# Designing a nanobody against a clostridial Se/S carrier-like protein

The target is a putative Se/S carrier protein-like domain-containing protein from Clostridia.

Target sequence: MEKYYLITFENSSGAMKTERYLKAQNFRLAVMPTPTYITKSCGISIRVEEEQGEKVKQLLERGETIYKNLYKKEENEMRKIL

Starting nanobody, numbered sequentially: QVQLVESGGGLVQAGGSLRLSCAVSGRTDALAVLGWFRQAPGKEREFVAGINWIIDKTYVADSAKGRFTISRDNAKNSVYLQMDSLKPEDTALYYCAASRLPLRRSEMRPENFDYWGQGTQVTVSS

The two are predicted to dock like this:
């Protein structure tokens, strides 16, 4: 029943670039497989802890980083935020 | 800590070309944008060109469009400004600057850049 944010990507190259940048910005991240019900394209996603979710959302909303979507996991539901 | 060192400035006749270089060192993995600004005597520092290091997208100010090209050399952690068809109005002190934030085009303003070089003088004679 963990709450977290999940960043998805079009391809692994974009995932690696974003992961590297976010780590350098001191985000606490975990690379994980993308749940198959979410995407057909890239199987690599970045999990961000809930307490950093709003900060990462603001960063992604700027439109100057690589990502496909941002999801929020709450209890029994995965919601698309971006 | 990030350090930026410009080179390549000088004196050139109108219509000529110069290539500016910015060597970037230190915690470069934390940078999102590098850019060139310039300041002519009595004027405010203005944006010239920038590159987003994450998505490899480039931006050029309207005054330099079609004449200036920004590029990156990943192996050398360097950013270049190729300046062609130079005009006397291009005379200025040119600064390399860097931001940790992935700036939008509209945010390419001096106050949004965290690190600055010392500048290199470009003088274009008539």
């Amino acid at each position: 029943m963990e709450k977290y944010y999940l960043i998805t990507f079009e391809n692994s190259s974009g995932a690696m670039k974003t992961e590297r940048y976010l780590k350098a910005q001191n985000f606490r991240l975990a690379v994980m497989p993308t749940p198959t019900y979410i995407t057909k394209s890239c199987g690599i996603s970045i999990r961000v802890e809930e307490e950093q979710g709003e900060k990462v959302k603001q960063l992604l909303e700027r439109g100057e980083t690589i990502y496909k979507n941002l999801y929020k996991k709450e209890e029994n539901e995965m919601r698309k935020i971006l | 800590q990030v350090q930026l060192v410009e080179s390549g400035g000088g004196l050139v006749q109108a219509g000529g070309s110069l290539r500016l270089s910015c060597a970037v060192s230190g915690r470069t993995d934390a940078l999102a944008v590098l850019g060139w600004f310039r300041q002519a005597p009595g004027k405010e520092r203005e944006f010239v060109a920038g590159i987003n290091w994450i998505i490899d997208k480039t931006y050029v100010a309207d005054s330099a469009k079609g004449r200036f090209t920004i590029s990156r050399d990943n192996a050398k952690n360097s950013v270049y400004l190729q300046m062609d068809s130079l005009k006397p109005e291009d005379t200025a002190l040119y600064y390399c600057a860097a931001s940790r934030l992935p700036l939008r085009r509209s945010e390419m303003r001096p106050e949004n850049f965290d690190y600055w070089g010392q500048g290199t003088q470009v003088t274009v004679s008539s």

Every structure and effect on binding here is a computational prediction, not a measurement.

Step 1. Binder P102 packs against target L59, E64 and T65, and both it and binder R104 hydrogen-bond with target R62. What would you expect P102→V with R104→K to do to binding strength, if anything? Prediction: probably weaken it. No reliable pose emerges, perhaps because proline's ring holds the CDR3 loop in shape. The starting design remains the template, the best so far.

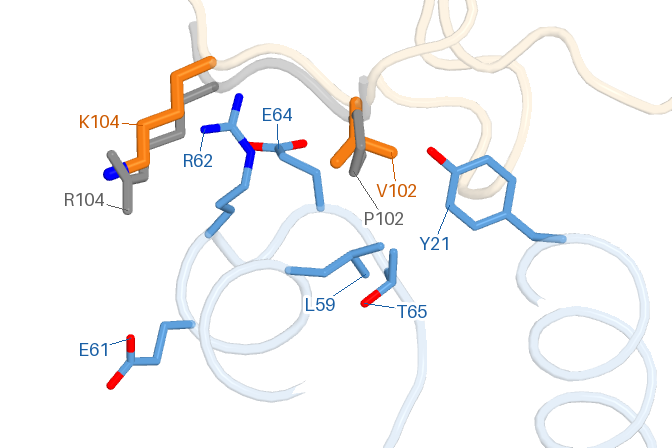
P102→V and R104→K near target L59, R62, E64 and T65, with old side chains gray, new ones orange and target residues blue. These views use one predicted model apiece and draw its polar contacts as dashes; some don't hold up in repeat predictions, and the text doesn't count them.

Step 2. Binder I55 rests on target E64, T65 and I66, while R104 sits close to the likewise positive target R62. Is I55→L with R104→D likely to harm binding? Prediction: yes, severely. Although aspartate could attract R62, the model finds no convincing placement, and either replacement could be responsible.

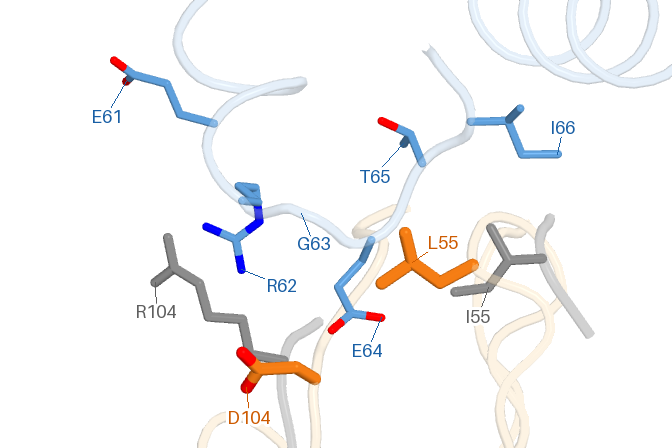
I55→L and R104→D, overlaid on the template's pose near target R62, E64, T65 and I66.

Step 3. Binder A30 hydrogen-bonds through its backbone to target Q25, and R104 to the backbone of target R62. Would A30→I with R104→Y tighten or loosen the grip? Prediction: loosen it greatly. The pose becomes uncertain; added bulk at either site may be hard to accommodate.

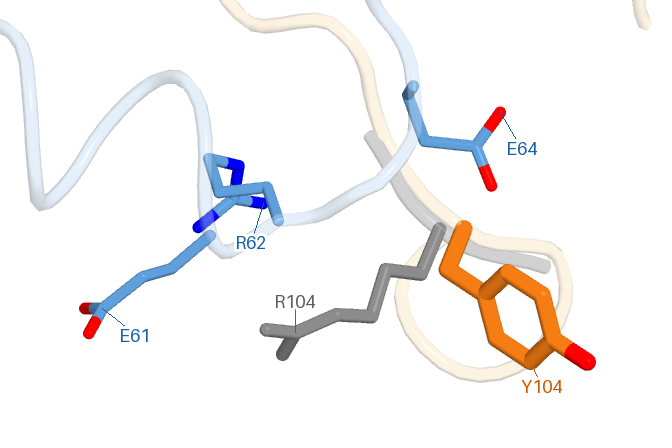
R104→Y, overlaid on the template's pose near target E61, R62 and E64.

Step 4. In CDR2, binder W53 has no steady contact, while I54 packs against target Y21, T65 and I66. How might W53→T with I54→F affect binding? Prediction: strengthen it greatly. T53 hydrogen-bonds to target K17, and F54 adds K17 to its packing partners. Binder D29 gains a salt bridge to target R20, though I55 loses target E64 and T65. A small polar residue beside a broad ring probably fits this patch better. Both replacements enter the template.

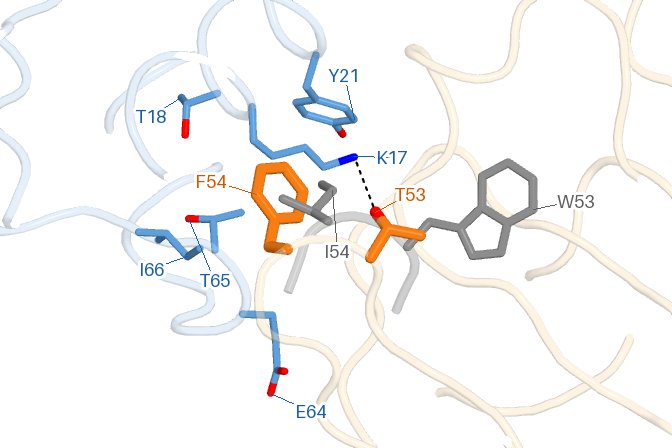
W53→T and I54→F near target K17, Y21, T65 and I66.

Step 5. Binder P102 nestles among target L59, R62, E64 and T65. Is P102→G likely to hurt binding? Prediction: yes, badly. This lone replacement leaves no dependable pose. Glycine removes both the ring's packing surface and its restraint on the backbone, and both may matter.

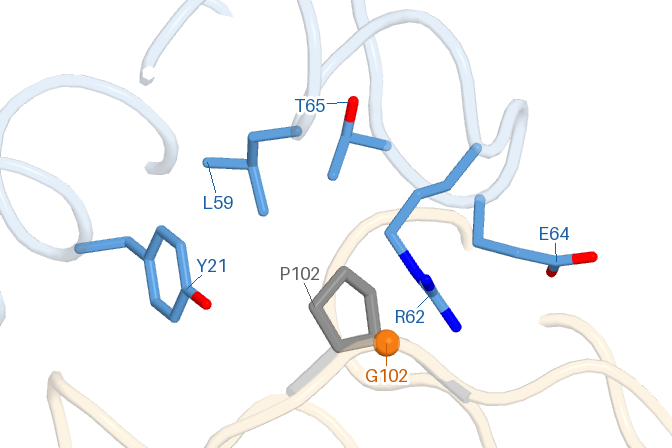
P102→G, overlaid on the template's pose near target L59, R62, E64 and T65.

Step 6. Binder N52 hydrogen-bonds to the backbone of target E64, and F54 lies against target K17, Y21, T65 and I66. Would N52→Y with F54→Y firm up or relax the hold? Prediction: relax it considerably. The nanobody has no clear placement, possibly because two tyrosines crowd this patch.

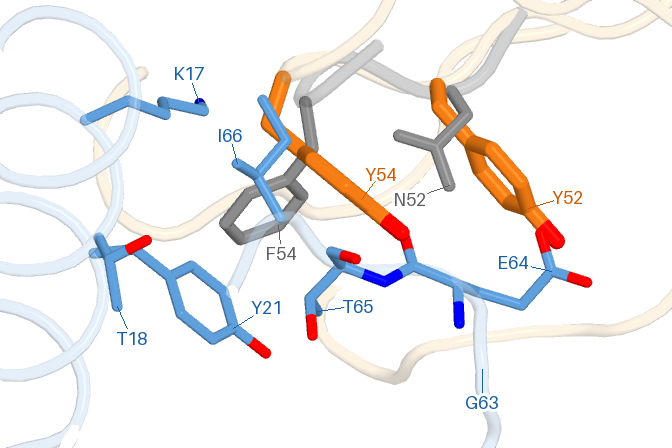
N52→Y and F54→Y, overlaid on the template's pose near target K17, Y21 and E64.

Step 7. Binder Y59 hydrogen-bonds to target E64, which P102 also touches. What should Y59→L with P102→K do to binding? Prediction: weaken it sharply. No trustworthy pose results. Leucine's side chain cannot hydrogen-bond, and lysine brings flexibility and charge to the proline's site; either could be costly.

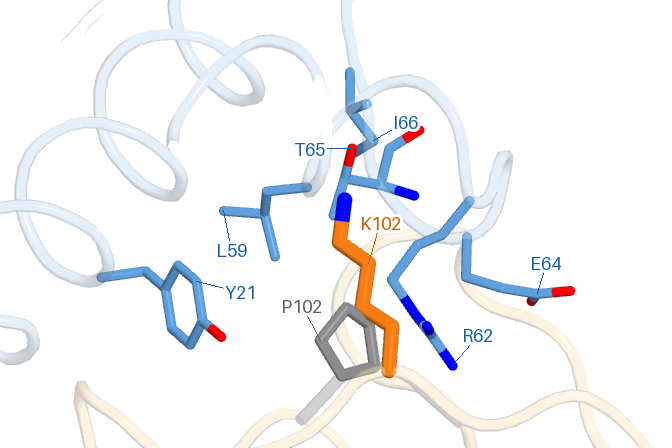
P102→K, overlaid on the template's pose near target L59, R62 and E64.

Step 8. Binder F54 covers the patch around target Y21, and L101 leans on target R62. Is F54→Y with L101→F likely to impair binding? Prediction: yes, greatly. The pose is again unresolved. Both variants carrying Y54 fare poorly, hinting that its hydroxyl is unwelcome, but each includes another replacement.

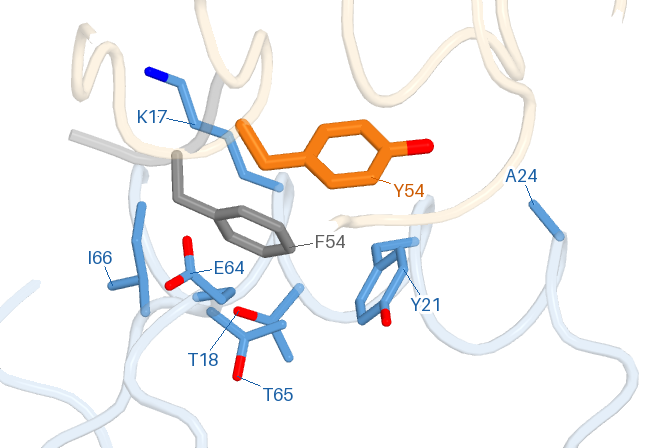
F54→Y near target K17, Y21, T65 and I66.

Step 9. Binder Y59 offers target E64 a hydrogen bond. Would Y59→R tighten or loosen the grip? Prediction: tighten it. R59 forms a salt bridge with E64, and binder N52 gains another hydrogen bond to that glutamate. A positive partner probably suits the acid better than a neutral hydroxyl does. R59 joins the template.

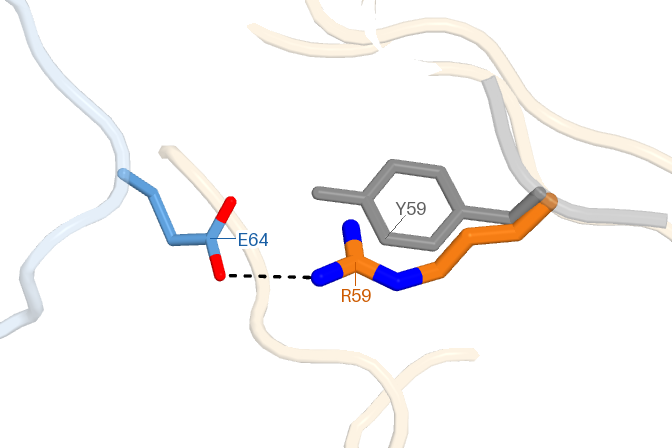
Y59→R beside target E64.

Step 10. In CDR1, binder D29 packs against target R20 and forms a salt bridge with it. What do you expect from D29→Y? Prediction: probably weaker binding. Y29 touches target R20 and A24, but the salt bridge disappears, as do hydrogen bonds from binder R100 to target Q25. The extra packing apparently cannot repay those losses.

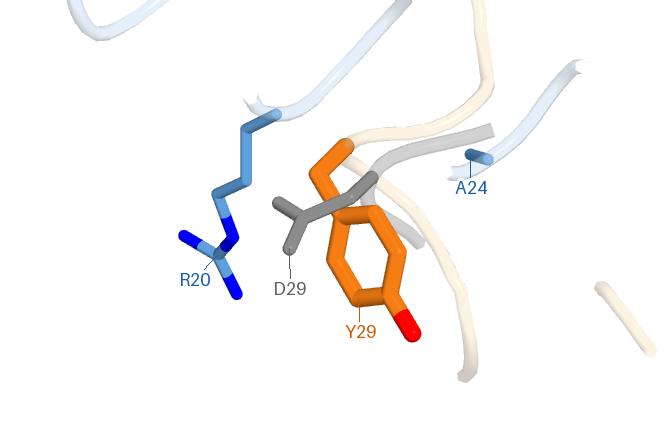
D29→Y beside target R20 and A24.

Step 11. Binder L103 only grazes target R62 and E64. Is L103→Y likely to harm binding? Prediction: yes, severely. Y103 makes equally little contact, which leaves the result unexplained locally. The effect may be indirect: binder T53, K57 and R100 lose polar links to target K17, E64 and Q25, respectively.

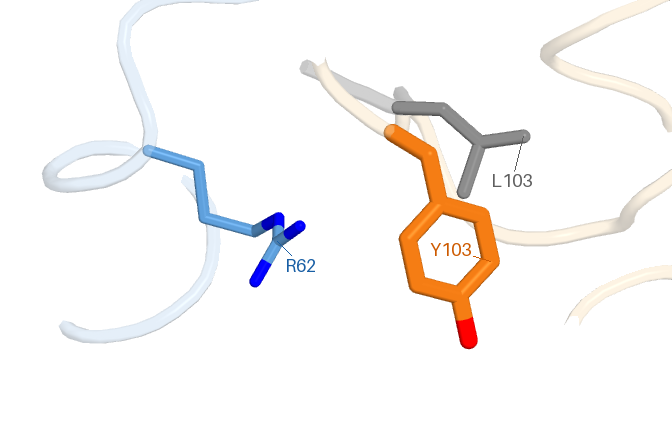
L103→Y beside target R62.

Step 12. Binder N52 hydrogen-bonds to target E64, while F54 packs against target K17, Y21 and T65. Would N52→H with F54→L strengthen or slacken the hold? Prediction: slacken it greatly. H52 hardly reaches E64, L54 loses T65, and binder T53 loses its bond to K17. New contacts nearby, including a salt bridge from binder D56 to K17, seem insufficient to compensate.

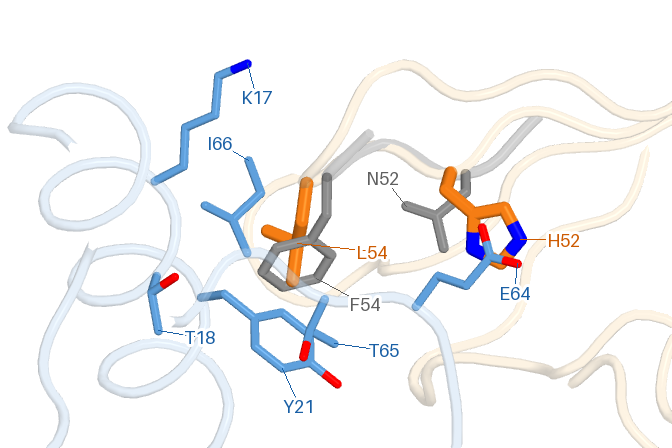
N52→H and F54→L near target K17, Y21, E64 and T65.

Step 13. Binder F54 and P102 both press on target T65. What would F54→V with P102→I do to binding, if anything? Prediction: weaken it drastically. The model settles on no firm pose. Both positions stay hydrophobic, so shape probably matters at one or both.

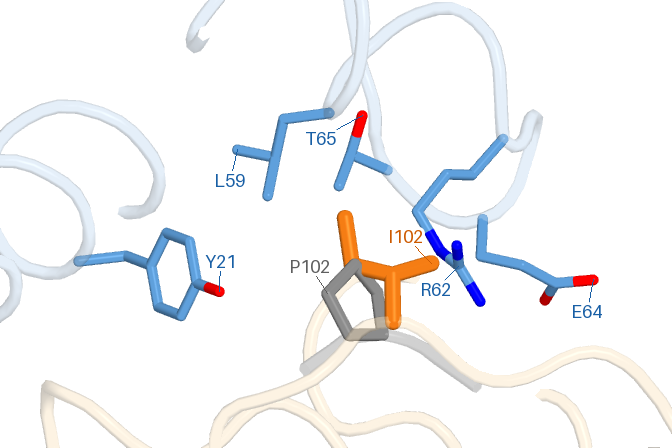
P102→I, overlaid on the template's pose near target L59, E64 and T65.

Step 14. Binder I55 touches target I66, while R100 hydrogen-bonds to target Y21 and Q25 and packs against Q25. Is I55→T with R100→E likely to hurt binding? Prediction: no, it likely helps. T55 retains I66, and E100 keeps a backbone bond to Y21 and a side-chain bond to Q25. Some contacts disappear, so the interface offers no clear explanation or way to divide the credit. The template takes both replacements.

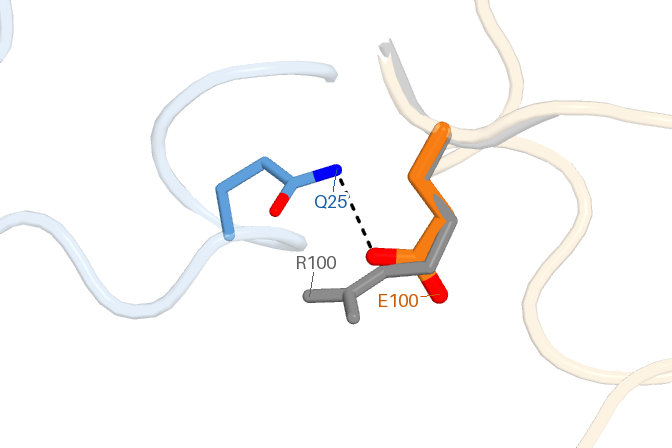
R100→E beside target Q25.

Step 15. Binder L101 rests on target R62, and P102 on target L59, E64 and T65. Would L101→Q with P102→Y tighten or loosen the grip? Prediction: loosen it greatly. As in every variant lacking the proline, no credible pose appears, though Q101 may contribute.

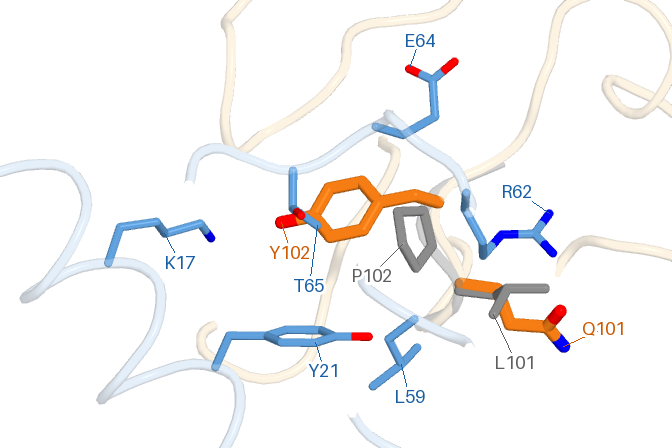
L101→Q and P102→Y, overlaid on the template's pose near target L59, R62, E64 and T65.

Step 16. Binder A30 bonds through its backbone to target Q25, and L101 packs against target R62. How might A30→Y with L101→Q change binding? Prediction: weaken it substantially. Y30 touches target A24 instead, Q101 merely brushes target Y21, and binder E100 also loses its bond to Q25. Releasing both Q25 and R62 plausibly explains the drop.

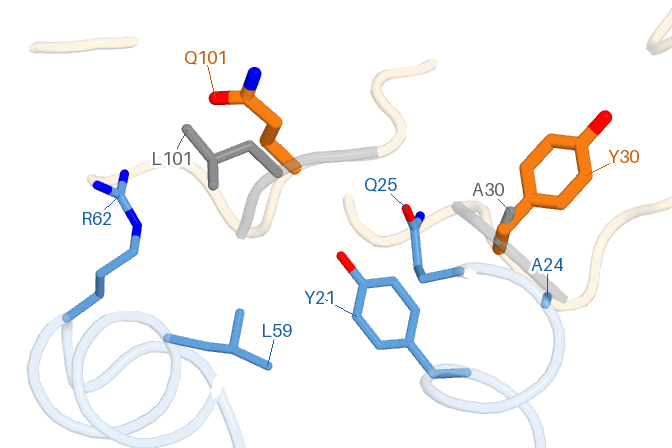
A30→Y and L101→Q near target Y21, A24, Q25 and R62.

Step 17. Binder T53 hydrogen-bonds to target K17, while L101 lies against target R62. Is T53→D with L101→T likely to be harmful to binding? Prediction: yes, likely harmful. D53 gains a salt bridge with K17, but T101 scarcely touches R62. The lost packing may outweigh the charge pair, although neither replacement is tested alone.

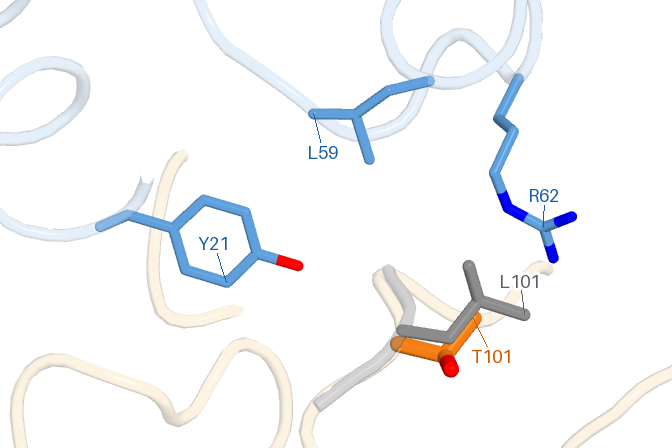
L101→T near target Y21, L59 and R62.

Step 18. Binder R104 packs against target R62 despite their matching charges. Would R104→K tighten or loosen the grip? Prediction: neither, likely. K104 packs against target R62 and E64, so another long, positive side chain seems adequate. This points to P102→V as the likelier problem in step 1, albeit on a different template. R104 stays.

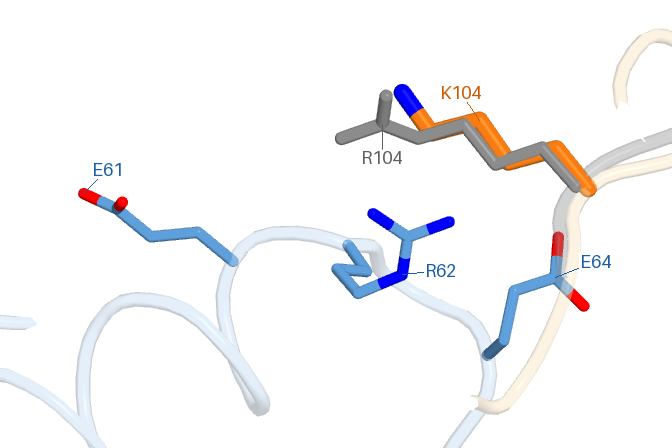
R104→K near target E61, R62 and E64.

Step 19. Binder T53 hydrogen-bonds to target K17, and E100 to target Y21 and Q25. What would you expect of restoring the original residues with T53→W and E100→R? Prediction: much weaker binding. W53 bonds to K17 only through its backbone, while R100 regains its earlier contacts. Since R100 served in good templates, tryptophan is the likelier cause.

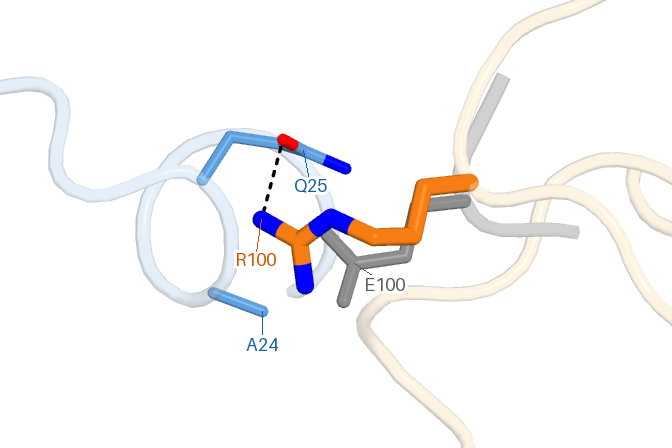
E100→R near target A24 and Q25.

The best design is the template from step 14, carrying W53→T, I54→F, I55→T, Y59→R and R100→E. It has a confidently modelled interface and is predicted to bind far better than the start.

Final sequence: QVQLVESGGGLVQAGGSLRLSCAVSGRTDALAVLGWFRQAPGKEREFVAGINTFTDKTRVADSAKGRFTISRDNAKNSVYLQMDSLKPEDTALYYCAASELPLRRSEMRPENFDYWGQGTQVTVSS

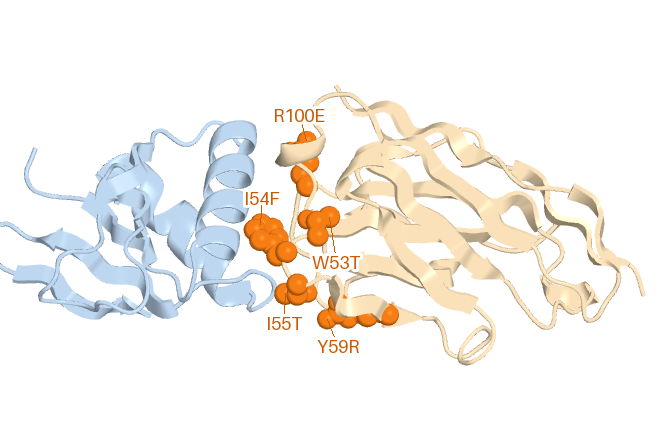
The final complex, with the target pale blue, the binder pale orange and side chains that differ from the start as orange spheres.

For this target, the predictions favor a compact proline at binder position 102, against target L59, E64 and T65, with leucine at 101 packing on target R62. In CDR2, they favor small, polar T53 bonding to target K17, beside the F54 ring on target K17, Y21 and T65. Charged partners suit the target's charges: binder R59 for target E64, supported by hydrogen bonds from N52, and binder D29 for target R20. Binder A30 and E100 hold target Q25, T55 covers target I66, and position 104 accepts arginine or lysine.

The clearest things to avoid are removing P102 and placing tyrosine at 29 or 103. Paired replacements also caution against bulk at 30, 52 and 53, and against exchanging F54 or L101. New contacts alone do not ensure a predicted gain, especially when established ones are lost.